Interviewer: The target is a DUF3572 domain-containing protein from Pseudomonadota: MKSEQAETIALQALSFLVRDDKLLSHFLMTTGLTPQELKKRIREPDLLGGVLDAILSNDTILLDFCNATSLSPETIVMARRALPGGFTIE

The starting design is an 86-residue minibinder: SKEEEFERLLRLLRKHARRARRAKKRGEPSDNPRTAAILASRLIRLRPNDTEFARNVLTQVIEAKFGLPMSPEAIAAEAADEDDDN

Where do they meet?

Designer: The binder's second and third helices cover a mostly helical site. The target offers a hydrophobic patch, including Leu11, Leu14, Val18, Leu24 and Leu38, bordered by charged Glu7, Arg19, Asp21, Lys39 and Arg43. All structures and outcomes here are predicted, not measured. Each round makes swaps in the template, the best binder so far.

Interviewer: What does Thr51Pro/Phe66Tyr do?

Designer: The modelled interface improves, and this becomes the template. Binder Thr51 hydrogen-bonds to target Thr8 and the Glu4 backbone, whereas Pro51 rests against Glu4 and Glu7. Proline may suit this spot at the start of the third helix. Tyr66 keeps phenylalanine's contacts with target Leu24 and Pro35, and neither swap can take sole credit.

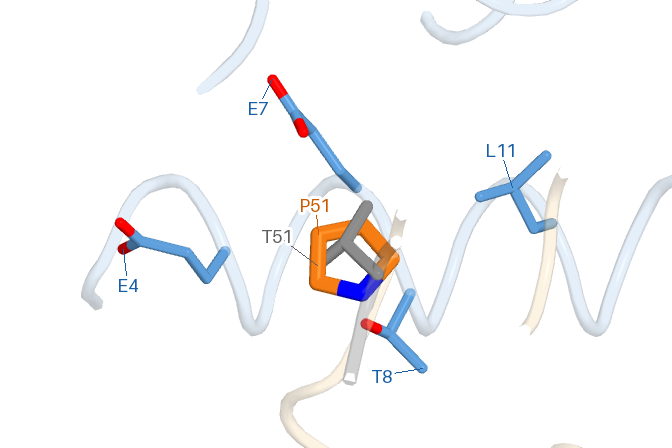
Thr51Pro beside target Glu4, Glu7 and Thr8, with the old side chain gray, the new one orange and target residues blue. Only one of the repeated predictions is pictured each time, with dashes for its possible hydrogen bonds; the text follows the consensus of the predictions, so the two can differ.

Interviewer: And Ile38Met/Lys65Arg/Leu68Arg?

Designer: It deteriorates sharply. Arg65 preserves the salt bridge to target Asp21, but Met38 only grazes target Arg19. In the binder's loop, Arg68 gives up leucine's packing against target Pro35, Gln36 and Lys39, and neighboring Pro69 loses its backbone hydrogen bond. Loosening that loop is a plausible cause.

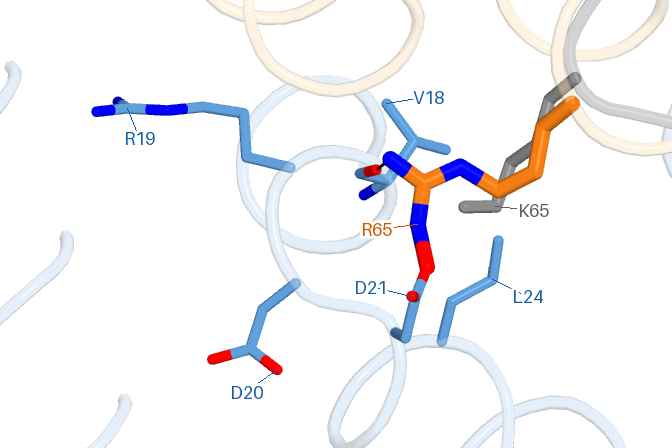
Lys65Arg with target Val18, Asp21 and Leu24.

Interviewer: How about Ala54Val/Lys65Trp?

Designer: The modelled interface deteriorates. Val54 touches target Leu11 just as alanine does. Trp65 trades the salt bridge with target Asp21 for packing and a hydrogen bond to the Val18 backbone. The binder's second helix also loses contacts with target Gln12, Ser15 and Arg19, so the added bulk may shift it.

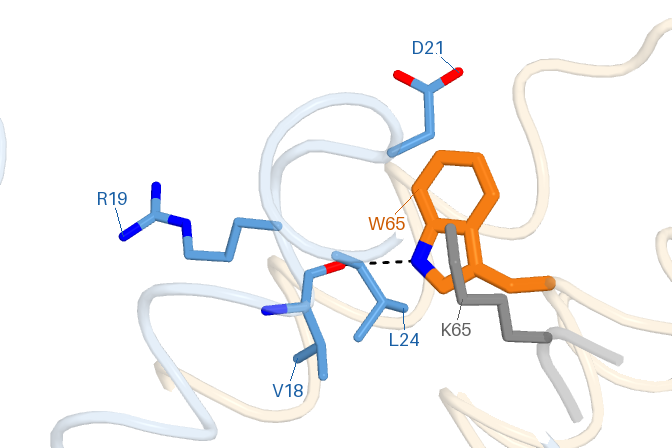
Lys65Trp near target Val18, Asp21 and Leu24.

Interviewer: What comes of Ser41Gly/Leu58Met/Tyr66Phe?

Designer: An improvement, and all three carry forward. Gly41 gives up serine's hydrogen bond to target Ser15. Met58 still lies against target Leu14, Ser15 and Ile42, but reaches Val18 in place of Leu11, while the restored Phe66 keeps the same partners. A flexible methionine and a tiny glycine may let the helices settle together, though their effects aren't separated.

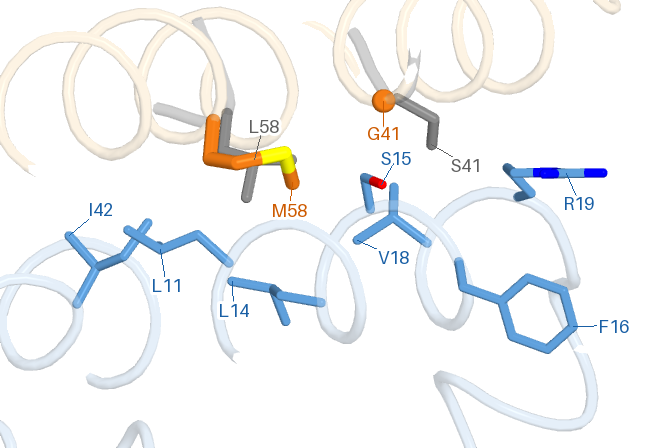
Leu58Met and Ser41Gly with target Leu11, Leu14, Ser15, Val18 and Ile42.

Interviewer: What about Arg55Gln/Ile62Tyr?

Designer: With that pair the interface deteriorates. Gln55 hydrogen-bonds to target Arg43 but lacks arginine's salt bridge to Glu7 and its bond to the Ile42 backbone. Tyr62 adds a bond to the backbone of target Pro35, while binder Thr59 comes off target Lys39. The ring may be too bulky for isoleucine's place against target Leu38.

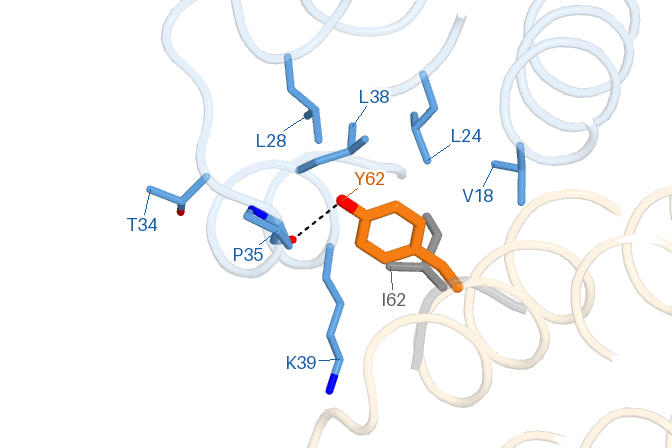
Ile62Tyr among target Pro35, Leu38 and Lys39.

Interviewer: And Ala37Ser/Arg55Ile?

Designer: The modelled interface holds level, so the template stays. Ser37 adds a hydrogen bond to the backbone of target Arg19. Ile55 keeps the packing on target Leu11 and Arg43 without the Glu7 salt bridge, and binder Glu52 now pairs with target Arg43. Gains and losses may cancel.

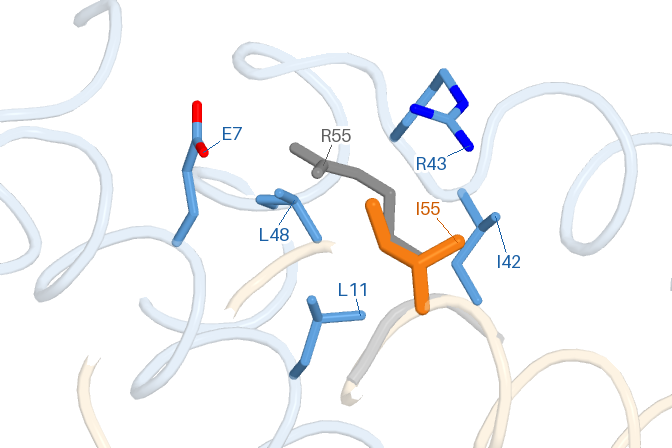
Arg55Ile beside target Glu7, Leu11 and Arg43.

Interviewer: How does Phe6Ile/Arg55Ala fare?

Designer: The interface improves, giving a new template. Binder position 6, in the first helix, has no lasting target contact with either side chain. Ala55 sheds arginine's contacts except with target Arg43, which gains a salt bridge from binder Glu52 and a hydrogen bond from binder Asn56. Removing a long, positive neighbor may make Arg43 easier to reach, although Ile6 could contribute through the fold.

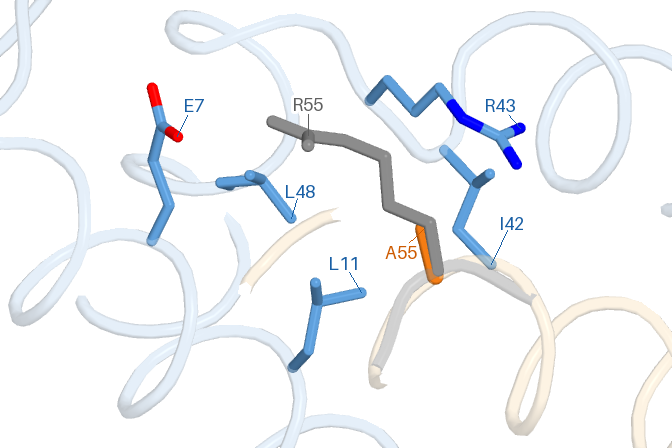
Arg55Ala with target Glu7, Leu11, Ile42 and Arg43.

Interviewer: What happens with Arg45Thr/Arg47Leu?

Designer: Essentially nothing changes, and neither is kept. Binder position 45 exchanges packing on target Thr69 for a hydrogen bond to Gln12. Position 47, in a binder loop, only brushes target Thr8 either way. Neither arginine seems essential.

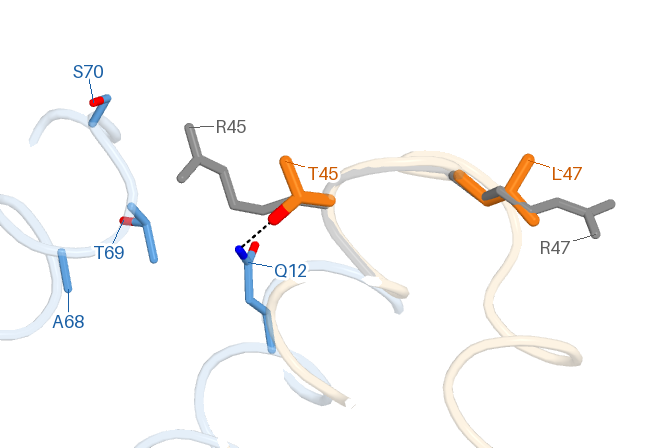
Arg45Thr and Arg47Leu with target Gln12 and Thr69.

Interviewer: And Ala37Lys/Met58Leu?

Designer: A large deterioration follows. Lys37 still meets target Val18 and Arg19, but puts a long, positive side chain by that arginine, and binder Ile38 loses its contact there. Leu58 stays on target Leu14 and Ser15, trading Leu11 for Ile42. Crowding or repulsion from the lysine is plausible, but this pair alone can't establish it.

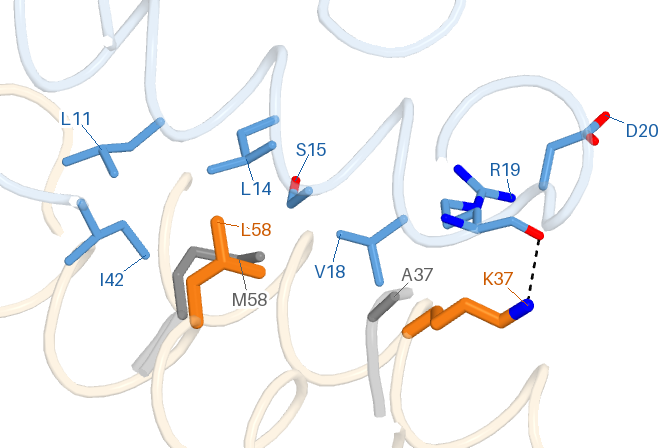
Met58Leu and Ala37Lys near target Leu14, Ser15, Val18 and Arg19.

Interviewer: What does Gly41Leu/Pro48Lys/Ile62Trp give?

Designer: The modelled interface deteriorates. Leu41 gains packing against target Gln12 and Ser15, and Lys48 loses proline's faint loop contacts. Trp62 spreads beyond target Leu38 to residues including Val18, Leu24 and Pro35. Yet binder Glu52 and Asn56 both let go of target Arg43, so extra bulk in one place may cost the fit elsewhere.

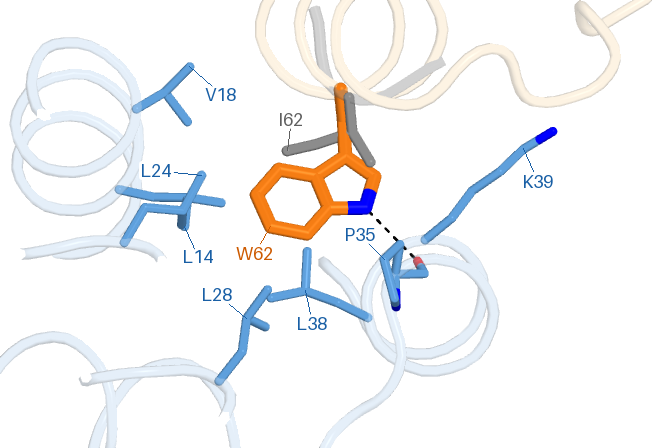
Ile62Trp among target Val18, Leu24, Pro35 and Leu38.

Interviewer: How about Glu52Ala/Lys65Ile?

Designer: It comes out about even, and the template stands. The salt bridges to target Arg43 and Asp21 both go. Meanwhile binder Ile65 and Met58 reach target Val18, and binder Phe66 reaches target Leu28. New hydrophobic contact may compensate, which suggests that neither bridge is indispensable.

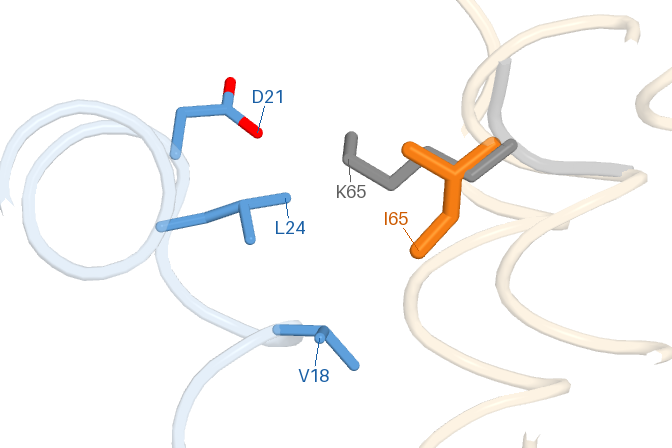
Lys65Ile beside target Val18, Asp21 and Leu24.

Interviewer: And Ala55Gln/Asn56Tyr/Leu68Gln?

Designer: Here the interface deteriorates. Gln55 hydrogen-bonds to target Arg43, but Tyr56 loses asparagine's bond to it, and binder Glu52 disengages too. Gln68 leaves target Pro35, Gln36 and Lys39, and the backbone bond from binder Pro69 disappears. That echoes Leu68Arg and suggests the loop needs a hydrophobic anchor.

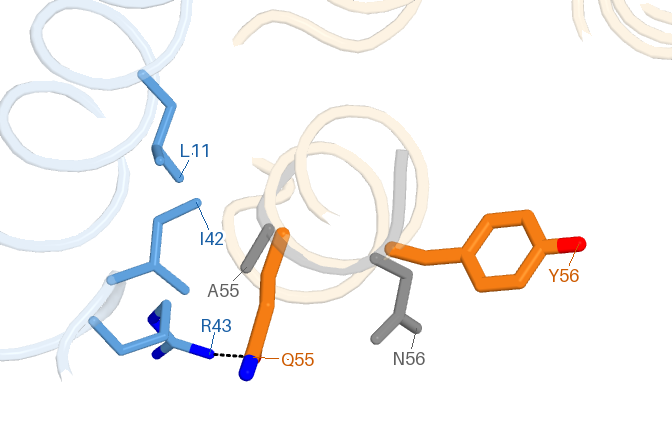
Ala55Gln and Asn56Tyr with target Leu11, Ile42 and Arg43.

Interviewer: What is the result of Ala55Ile/Lys65Glu?

Designer: A deterioration. Ile55 adds contact with target Leu11, but binder Glu52's packing and Asn56's hydrogen bond at target Arg43 are lost. Glu65 still touches target Leu24 while setting a negative charge beside Asp21. Since isoleucine is tolerated at 65, repulsion seems a likelier contributor than the missing salt bridge itself.

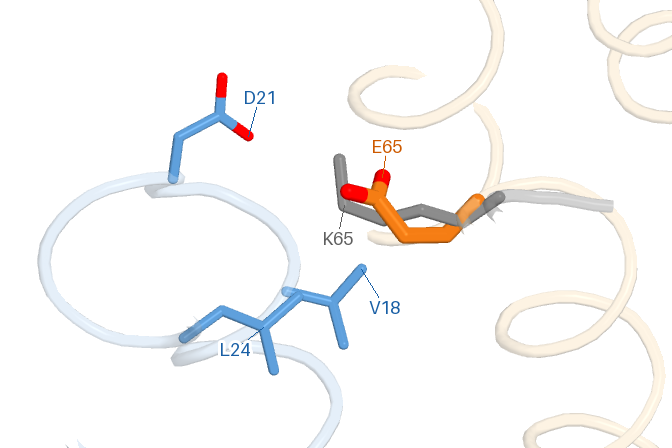
Lys65Glu near target Val18, Asp21 and Leu24.

Interviewer: What about Ile38Val/Asn49His/Met58Leu?

Designer: The modelled interface is much the same, so these aren't adopted. Val38 maintains contact with target Arg19, and His49, in a loop, settles against target Gln5. Leu58 covers methionine's target partners, Leu11, Leu14 and Ser15, plus Ile42. Leucine's acceptability here points toward Ala37Lys as the main trouble in the earlier pair.

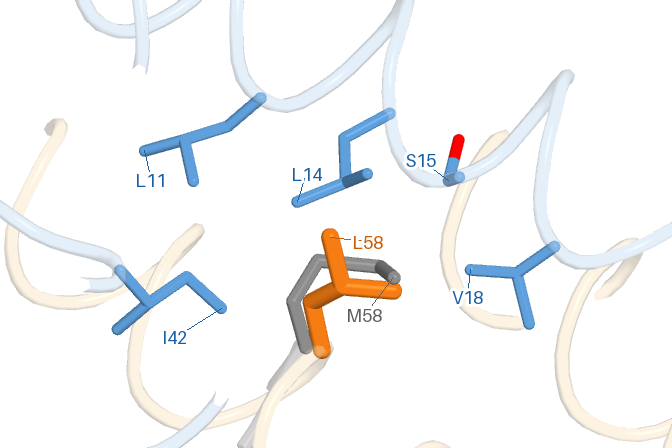
Met58Leu with target Leu11, Leu14, Ser15 and Ile42.

Interviewer: And Ile38Tyr/Glu52Tyr?

Designer: No real difference, and the template is retained. Tyr38 lies against target Arg19 as isoleucine does. Tyr52 hardly reaches target Arg43, so the salt bridge goes, along with binder Asn56's hydrogen bond. Binder Pro51 picks up contact with that arginine, perhaps offsetting the loss.

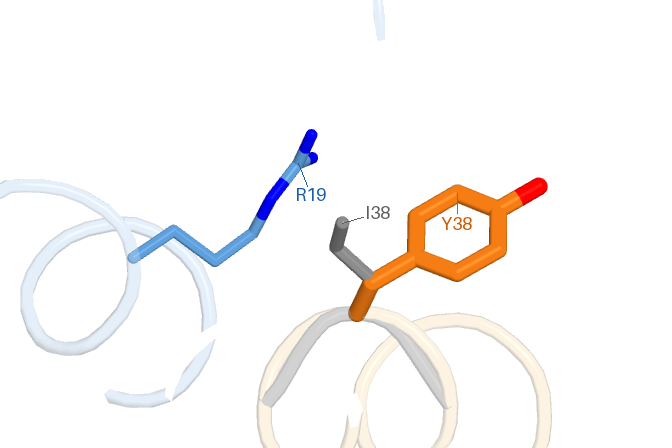
Ile38Tyr beside target Arg19.

Interviewer: How does Ile44Glu/Pro51Asp turn out?

Designer: The interface deteriorates badly. Binder Ile44 sits against target Leu11 and Gln12, whereas Glu44 bonds to Ser15 and Arg19. Asp51 leaves target Glu4 and Glu7 for Thr8 and Leu11. Binder Ala37 and Ile38 lose packing too. The new polar bonds probably can't repay the cost of bringing charges into a hydrophobic area.

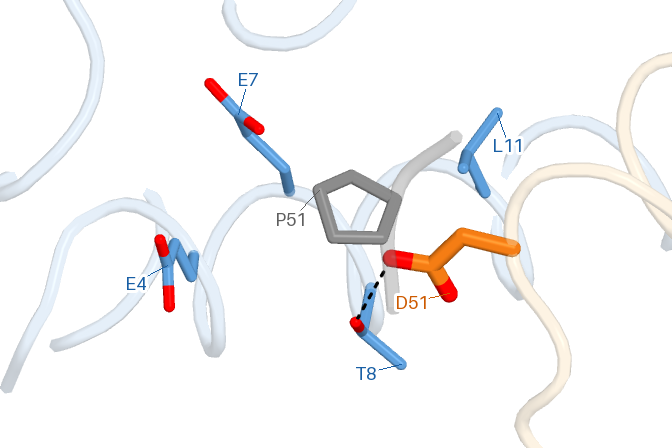
Pro51Asp with target Glu4, Glu7, Thr8 and Leu11.

Interviewer: What does Arg34Glu/Ile44Arg/Glu52Asp do?

Designer: Again the deterioration is large. Glu34 removes a like-charge pairing with target Arg19, and Asp52 keeps a salt bridge to target Arg43, so both look harmless. Arg44 hydrogen-bonds to target Gln12 but abandons Leu11, and binder Asp50 loses its backbone bond to target Thr8. Replacing Ile44 with a charged residue is the likeliest cause, though it is never tested alone.

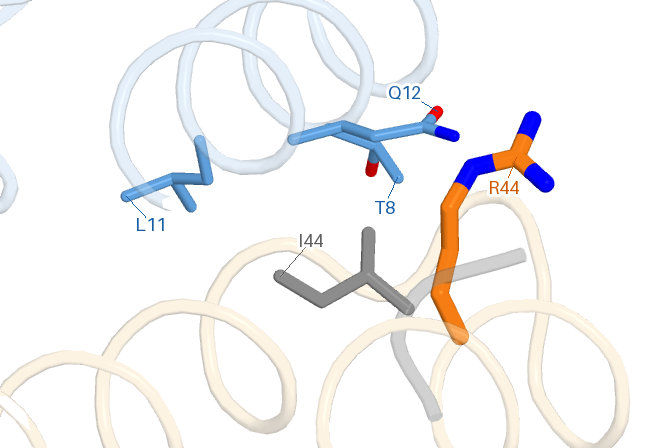
Ile44Arg near target Thr8, Leu11 and Gln12.

Interviewer: Which design is best overall?

Designer: The one carrying Phe6Ile/Ser41Gly/Thr51Pro/Arg55Ala/Leu58Met. Its modelled interface is greatly improved over the start and is confidently predicted. Its sequence is: SKEEEIERLLRLLRKHARRARRAKKRGEPSDNPRTAAILAGRLIRLRPNDPEFAANVMTQVIEAKFGLPMSPEAIAAEAADEDDDN

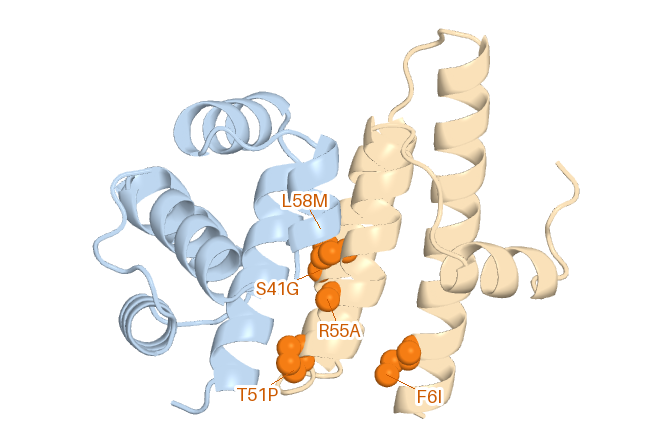
The whole final complex, with the target pale blue, the binder pale orange and side chains that differ from the start as orange spheres.

Interviewer: So what does this target want from a binder?

Designer: The predictions favor a hydrophobic core of well-fitted side chains. Binder Ile44 and Ala54 cover target Leu11, methionine or leucine at 58 lies over target Leu14, and binder Ile62 and Phe66 meet target Leu38 and Leu24 respectively. Binder Leu68 holds the loop against target Pro35 and Lys39, and that lysine also pairs with binder Glu63.

They also favor proline at binder position 51 and small residues at 37, 41 and 55. At the edge, binder Glu52 and Asn56 suit target Arg43, and binder Lys65 suits target Asp21, though those bonds appear replaceable by packing. Binder position 38 accepts valine or tyrosine as well as isoleucine.

The things to avoid in the binder are charge at 44, lysine at 37, large aromatic rings at 62, polar replacements at 68 and a negative charge at 65. Designs with arginine or tryptophan at 65 fare poorly too. Because the swaps come in groups, each of these preferences is an inference.